Biochemist: A histidine sits on a helical stretch of this site, between an arginine and a lysine. What protein is it in, and what faces it?

Structural biologist: The target is a DUF7344 domain-containing protein from Haladaptatus, and the binder is an antibody Fv. All structures and binding effects here are computed, not measured.

Biochemist: The target sequence is MSSDSTDLPRTGTNSIGSDDLDTLMELLADHRRRYALYYLRKQESEVEIDELASRIAEWDSDDRERILTELRHKHLPKMEEVGIIERDGDEVRREDTNDPIDRYLDIAGEVEKLP

The starting antibody is VH: EVKLEESGGGLVQPGGSMKLSCAASGFTLSSYGMDWVRQSPEKGLEWVAEILTSKYSYAIHYAESVKGRFTVSRDDSKSSVYLQMNSLRAEDTGIYYCSGGESRYWGQGTLVTVSA VL: QVVLTQSPGIMSASPGEKVTITCSASSSGLLVYWFQQKPGTSPKLWIYSTDNLESGVPARFRGSGSGTSYSLTISRMEAEDAATYYCQQIDVNTLTFGGGTKLEIK

The two are predicted to dock like this:
């Protein structure tokens, strides 16, 4: 049994350390992870992975089944380990745990002109 | 605590049939896609089948070596996954595991021996 | 049909030695997992998506690779690392394991 990736609670600090920033930047270095986060932060409830894959496929103009496979086996595990999402099987929601990530997503969204 | 427990293995003759069960506890099975993986000394680990959740219309995929002979199913109300194995061959001999959570949860396995 | 070839099939290493296990695929897939298995136990996911260590995996392990060529490296062999390691290629609707590499301690 693996350790729960939500072991890293974020509490009331105005800055993050260099290692935490490196982790955040690595997370945001993949456009499909950014697309997932853009969509998830607009949702008030949990989102099915299947729905998320379909939405990303629309924006990325790529094969939906490949995106779904990458989400299940690559992106969501990495995002969950960092604590930016919470996952219950096929459902995910964004954790509201860190002001810095929203700021970086705002800038990235302006630069790449996506939803 | 997440637990997966396989059962139903044993000795069977070539051409025979056997049904394996995987009982899940500690999580909501209906939220997870599940796999069957087998292991033998000759081939090591070998993926057998996957069955996804109702959100994916219970999509099922099989390894080529078992297509047409094996059927995977799930009963979420009983927190169980099943593998029906028909037309068994000697090369189907091995330990059969159920696995979930993109290979993060594994049972202890159940031995299937196909021998004349 | 994809074939994953692991090399070597069996190897021994002394404590402190660097260990490298390779996995070569006949064609490209989407990503690669690595599993550790000790006798009498179920496989454990060890490295996911090429280079991400699963929770609890010691930092001396590293995964790398792309396309059809992948590696698992142990910077300094420990006795507890003796096990069989499997690579697994993941693609749409298919999962393929390599034949395994048995790593023994000298």
């Amino acid at each position: 049994m693996s350790s729960d990736s939500t072991d890293l609670p974020r509490t009331g600090t105005n800055s993050i350390g260099s290692d935490d920033l490196d982790t955040l930047m690595e997370l945001l270095a993949d456009h499909r992870r950014r697309y997932a986060l853009y969509y998830l932060r607009k949702q008030e409830s949990e989102v099915e992975i299947d729905e998320l894959a379909s939405r990303i496929a629309e924006w990325d103009s790529d094969d939906r089944e490949r995106i779904l496979t990458e989400l299940r086996h690559k992106h969501l595990p990495k995002m969950e380990e960092v604590g930016i999402i919470e996952r219950d099987g096929d459902e995910v929601r964004r954790e509201d745990t860190n002001d810095p990530i929203d700021r970086y997503l705002d800038i990235a969204g302006e630069v790449e002109k996506l939803p | 605590e997440v637990k997966l427990e396989e059962s139903g293995g044993g000795l069977v003759q070539p051409g025979g049939s056997m049904k394996l069960s995987c009982a899940a506890s500690g999580f909501t099975l209906s939220s997870y896609g599940m796999d069957w993986v087998r292991q033998s000394p000759e081939k090591g680990l070998e993926w057998v089948a996957e069955i996804l959740t109702s959100k994916y219309s219970y999509a099922i995929h099989y390894a080529e070596s078992v297509k047409g002979r094996f059927t995977v199913s799930r009963d979420d109300s009983k927190s169980s996954v099943y593998l029906q194995m028909n037309s068994l061959r000697a090369e189907d001999t091995g330990i059969y595991y159920c696995s979930g959570g993109e290979s993060r949860y594994w049972g202890q396995g159940t031995l299937v021996t196909v021998s004349a | 049909q994809v074939v994953l070839t692991q090399s070597p099939g069996i190897m021994s290493a002394s404590p402190g030695e660097k260990v490298t296990i390779t996995c070569s695929a006949s064609s490209s897939g989407l990503l690669v997992y690595w599993f550790q298995q000790k006798p009498g136990t179920s496989p454990k996911l060890w490295i996911y998506s090429t280079d991400n260590l699963e929770s609890g995996v010691p930092a001396r392990f590293r995964g790398s690779g792309s396309g059809t060529s992948y590696s698992l490296t142990i910077s300094r062999m420990e006795a507890e690392d003796a096990a069989t390691y499997y690579c697994q290629q993941i693609d749409v609707n298919t999962l393929t394991f390599g034949g395994g590499t048995k790593l023994e301690i000298k």

Numbering runs sequentially along each chain. H: and L: mark the heavy and light chains, and unprefixed residues, like that histidine, H73, belong to the target. The best design so far is the reference. What does L:Y48M do?

Structural biologist: Predicted affinity decreases sharply. This framework tyrosine rests against P77 and K78 and hydrogen-bonds to E81, whereas the methionine variant cannot be placed reliably. The ring probably supplies a broad surface that a flexible chain cannot.

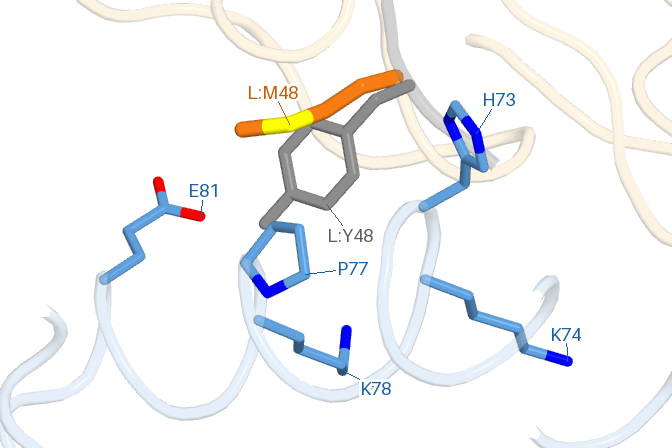
L:Y48M near P77, K78 and E81, with the old side chain gray, the new one orange and target residues blue. Only one of the repeated predictions is pictured each time, with dashes for its possible hydrogen bonds; the discussion ignores those that don't recur across predictions.

Biochemist: What about H:R104K, L:L53F and L:I90V together?

Structural biologist: The variant ranks lower. H:R104 lies against P77, while the lysine only grazes E80. Either residue at L:53 just brushes E81, and L:V90 still meets H73. H:T53 also loses its packing on D90, but no single substitution can be blamed.

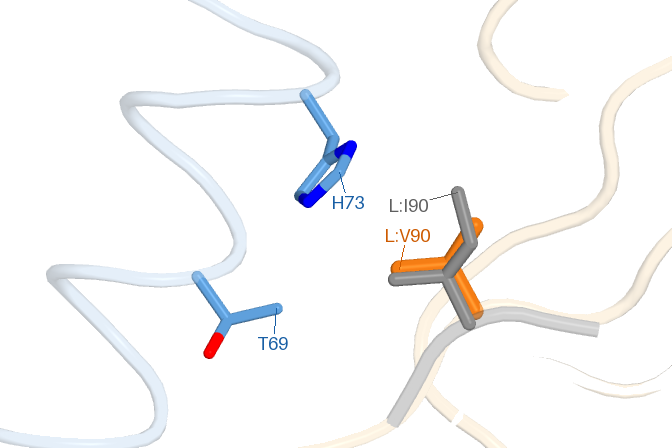
L:I90V beside T69 and H73.

Biochemist: And L:L31S?

Structural biologist: It is predicted to be severely damaging. The CDR-L1 leucine covers H73 and K74, and with serine no dependable complex emerges. In this background, that nonpolar cover seems important.

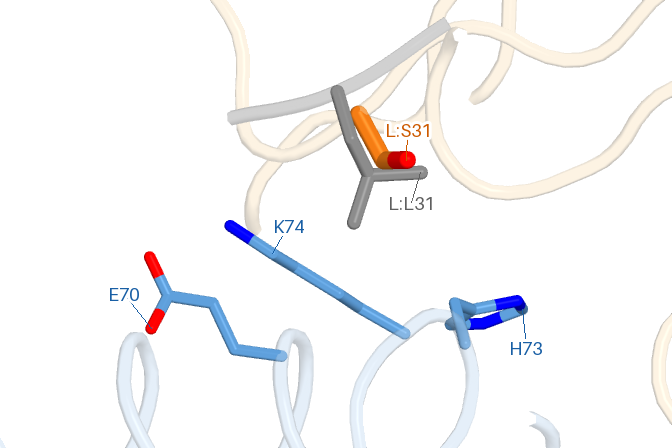
L:L31S laid onto the earlier design's pose, near E70, H73 and K74.

Biochemist: How do H:G101H, L:S49D and L:N52S fare?

Structural biologist: This design is predicted to bind more tightly and becomes the reference. H:H101 reaches R87, where glycine makes no lasting contact. L:D49 keeps the serine's contact with K74 and adds a salt bridge to K78, while L:S52 preserves the asparagine's hydrogen bond to K78. A carboxylate suits these helical lysines, though the gain belongs to the set.

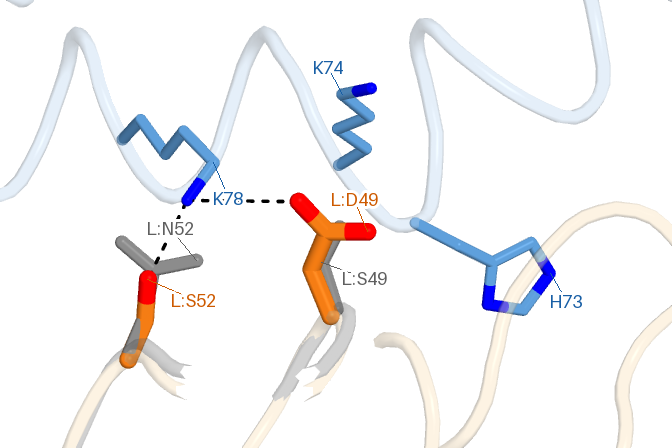
L:S49D and L:N52S with H73, K74 and K78.

Biochemist: What happens with H:L52Y, H:T53S and L:L31S?

Structural biologist: Predicted affinity increases, and all three are carried forward. H:L52 hardly reaches R72, but tyrosine hydrogen-bonds to it and leans on L68, which H:Y56 releases. H:S53 keeps the hydrogen bond to D90. L:S31 only skims H73, yet L:L30 gains E70 and L:D49 now pairs with K74 too. These additions may explain why the leucine at L:31 is now dispensable.

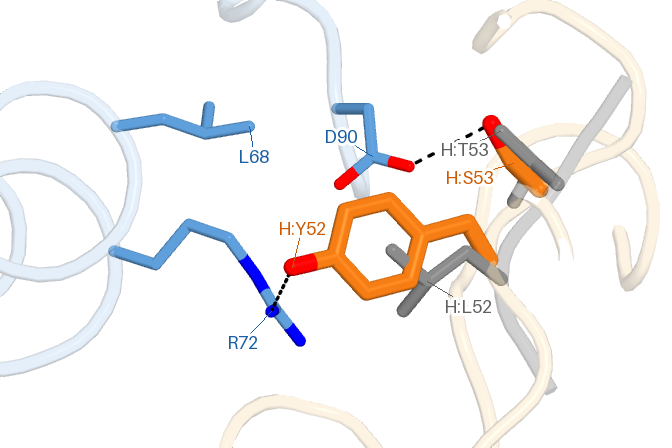
H:L52Y and H:T53S with L68, R72 and D90.

Biochemist: What does the trial of L:L30W show?

Structural biologist: It is computed to be highly unfavorable. Leucine fits against R66, T69 and E70, and tryptophan leaves the binding mode uncertain. The indole may be too bulky for that helix face.

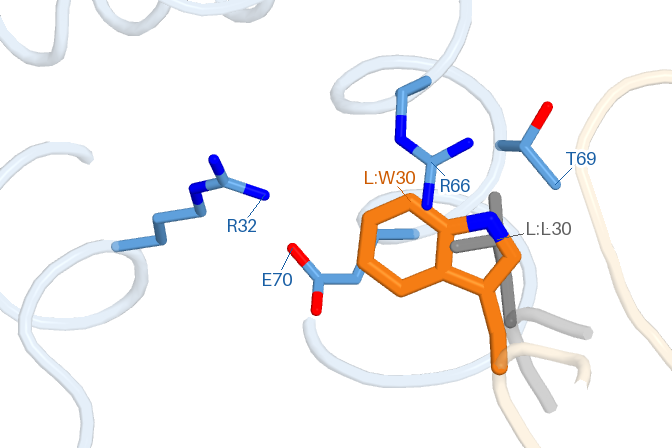
L:L30W near R66, T69 and E70.

Biochemist: And L:Y48A with L:L53I and L:I90V?

Structural biologist: That combination ranks far lower. Alanine gives up the tyrosine's contacts, L:I53 makes no persistent contact, and L:V90 stays on H73. L:D49 and L:S52 also lose K78. As with methionine, I suspect the missing ring, although it is not isolated here.

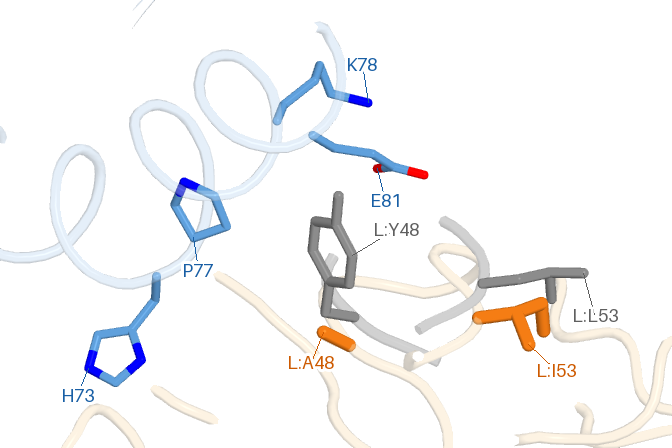
L:Y48A and L:L53I near P77, K78 and E81.

Biochemist: How about H:Y56W, L:S52A and L:D91Y?

Structural biologist: The variant is predicted to bind much more weakly. In the reference, H:Y56 touches D50 and D90, L:S52 hydrogen-bonds to K78, and L:D91 grazes T69. Alanine cannot make that bond and the new rings add bulk, but without a trustworthy model the cause stays open.

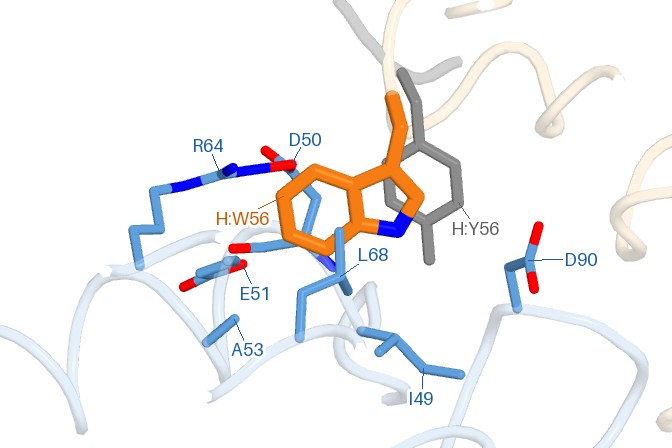
H:Y56W laid onto the earlier design's pose, near D50, L68 and D90.

Biochemist: What does L:D49G do?

Structural biologist: Predicted affinity decreases steeply. The salt bridges to K74 and K78 give way to a backbone hydrogen bond with K78, and H:H101 leaves R87. New polar contacts elsewhere apparently cannot replace the charge pairing.

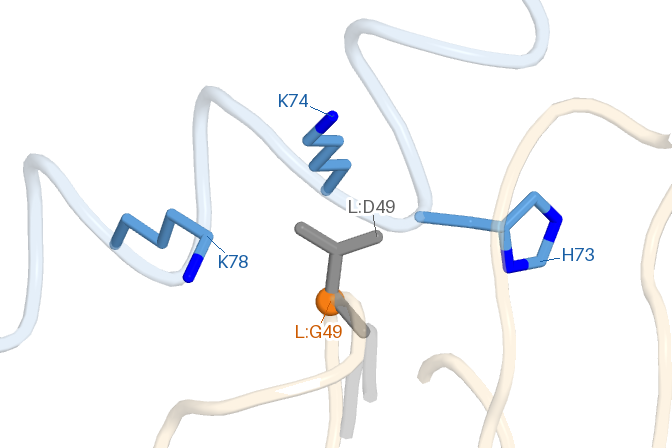
L:D49G with H73, K74 and K78.

Biochemist: And L:D49N?

Structural biologist: It ranks far below the reference, and its placement on the target is unresolved. Asparagine has nearly the shape of aspartate but no charge, which suggests that the charge is what holds the lysines.

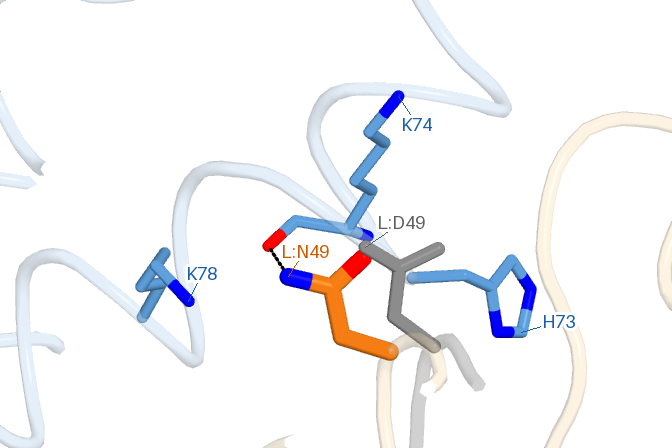
L:D49N with H73, K74 and K78.

Biochemist: What about H:Y56S?

Structural biologist: It is predicted to be advantageous, giving a new reference. The tyrosine lies on D50 and D90 and bonds to the D50 backbone, while serine hydrogen-bonds to R72 instead. H:K55 settles against D90 and E91, though L:Y33 loses its bond to the H73 side chain. A smaller residue may let CDR-H2 sit closer.

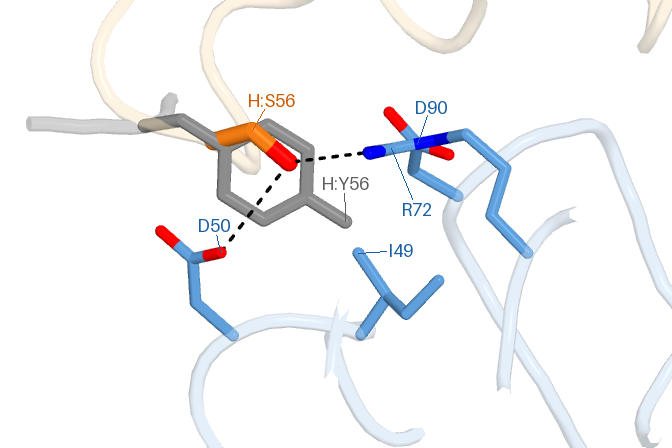
H:Y56S with D50, R72 and D90.

Biochemist: How do H:S53R, L:Y33N and L:D49N compare?

Structural biologist: Together they are computed to be strongly unfavorable. H:R53 trades the D90 hydrogen bond for salt bridges with E48 and E91, and H:S56 lets go of R72. L:N33 loses the tyrosine's hold on H73, and L:N49 touches K74 without charge pairing. Since L:D49N is damaging alone, the other two are hard to judge.

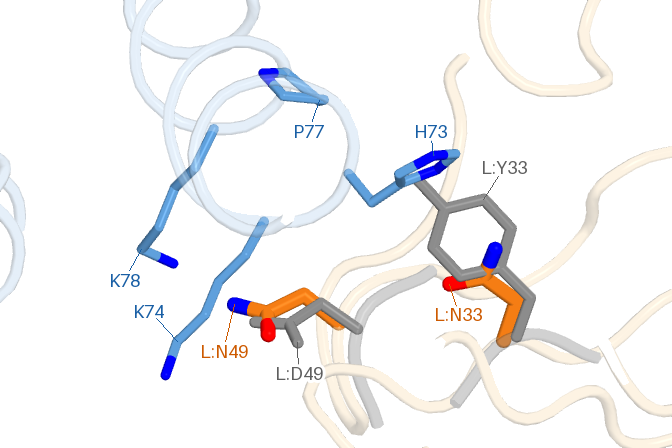
L:D49N and L:Y33N near H73, K74 and K78.

Biochemist: And H:E102D?

Structural biologist: Predicted affinity decreases. Aspartate keeps the salt bridge to R87 but loses glutamate's packing on R72 and H73, and it sits near the like-charged E80 instead of D90. L:D51 gains a salt bridge to K78. In this CDR-H3 position, reach seems to matter even with charge preserved.

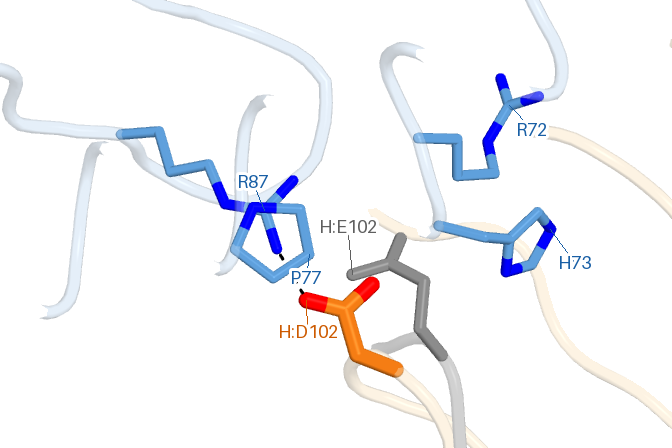
H:E102D with R72, H73 and R87.

Biochemist: What comes of H:S31A, H:Y32G and H:S57R?

Structural biologist: The design is predicted to bind more weakly. H:A31 retains the backbone hydrogen bond to D90 but loses D88. Glycine forfeits the tyrosine's packing and hydrogen bonds at D88 and G89. H:S57 scarcely meets D50, and arginine finds no stable partner. The lost CDR-H1 contacts are a plausible, unproven cause.

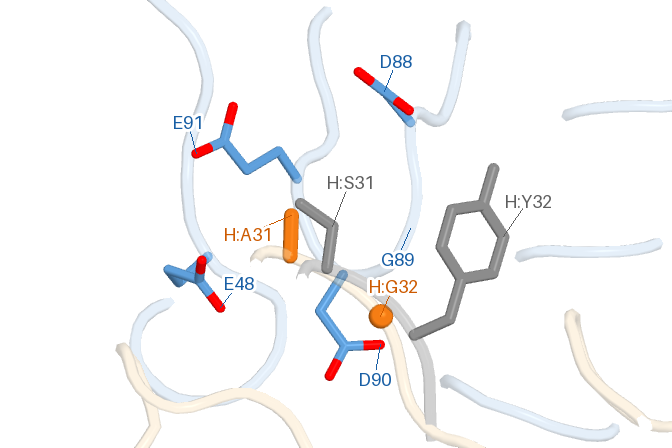
H:S31A and H:Y32G near D88, G89 and D90.

Biochemist: And H:R104F, L:S31N and L:D49T?

Structural biologist: They are predicted to be very damaging, with no credible complex to inspect. H:R104 and L:S31 only brush P77 and H73, respectively, so the missing L:49 carboxylate is the likeliest explanation, though it is not isolated.

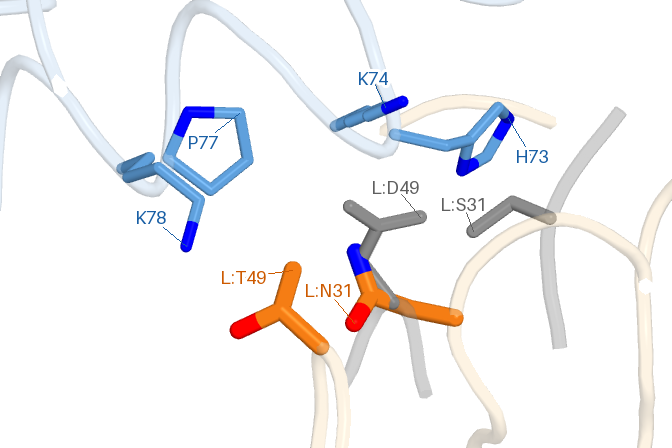
L:D49T and L:S31N near H73, K74 and K78.

Biochemist: Which design is best overall?

Structural biologist: The one carrying H:L52Y, H:T53S, H:Y56S, H:G101H, L:L31S, L:S49D and L:N52S. It ranks far higher than the start, and its interface is confidently modelled.

Its sequence is VH: EVKLEESGGGLVQPGGSMKLSCAASGFTLSSYGMDWVRQSPEKGLEWVAEIYSSKSSYAIHYAESVKGRFTVSRDDSKSSVYLQMNSLRAEDTGIYYCSGHESRYWGQGTLVTVSA VL: QVVLTQSPGIMSASPGEKVTITCSASSSGLSVYWFQQKPGTSPKLWIYDTDSLESGVPARFRGSGSGTSYSLTISRMEAEDAATYYCQQIDVNTLTFGGGTKLEIK

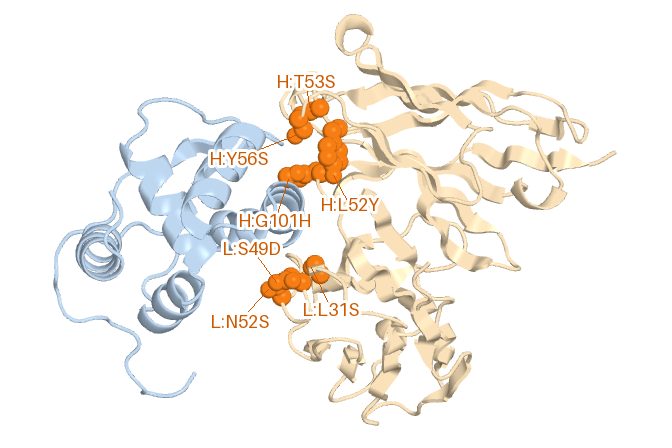
The final complex, with the target pale blue, the binder pale orange and side chains that differ from the start as orange spheres.

Biochemist: So what does this target want from a binder?

Structural biologist: The predictions favor an aspartate at L:49 for K74 and K78, a tyrosine at L:48 against P77 and K78, and leucine at L:30 along R66, T69 and E70. They prefer glutamate at H:102, long enough to pack on R72 and H73 while pairing with R87, and a small hydroxyl at H:56 for R72.

With less direct evidence, they support L:Y33 and L:I90 around H73, H:Y52 on R72, and H:Y32, H:S53 and H:K55 along D88 to E91. They disfavor neutralizing L:49, removing the L:48 ring, putting tryptophan at L:30 and shortening H:102. Serine at L:31 appears acceptable only with supporting substitutions.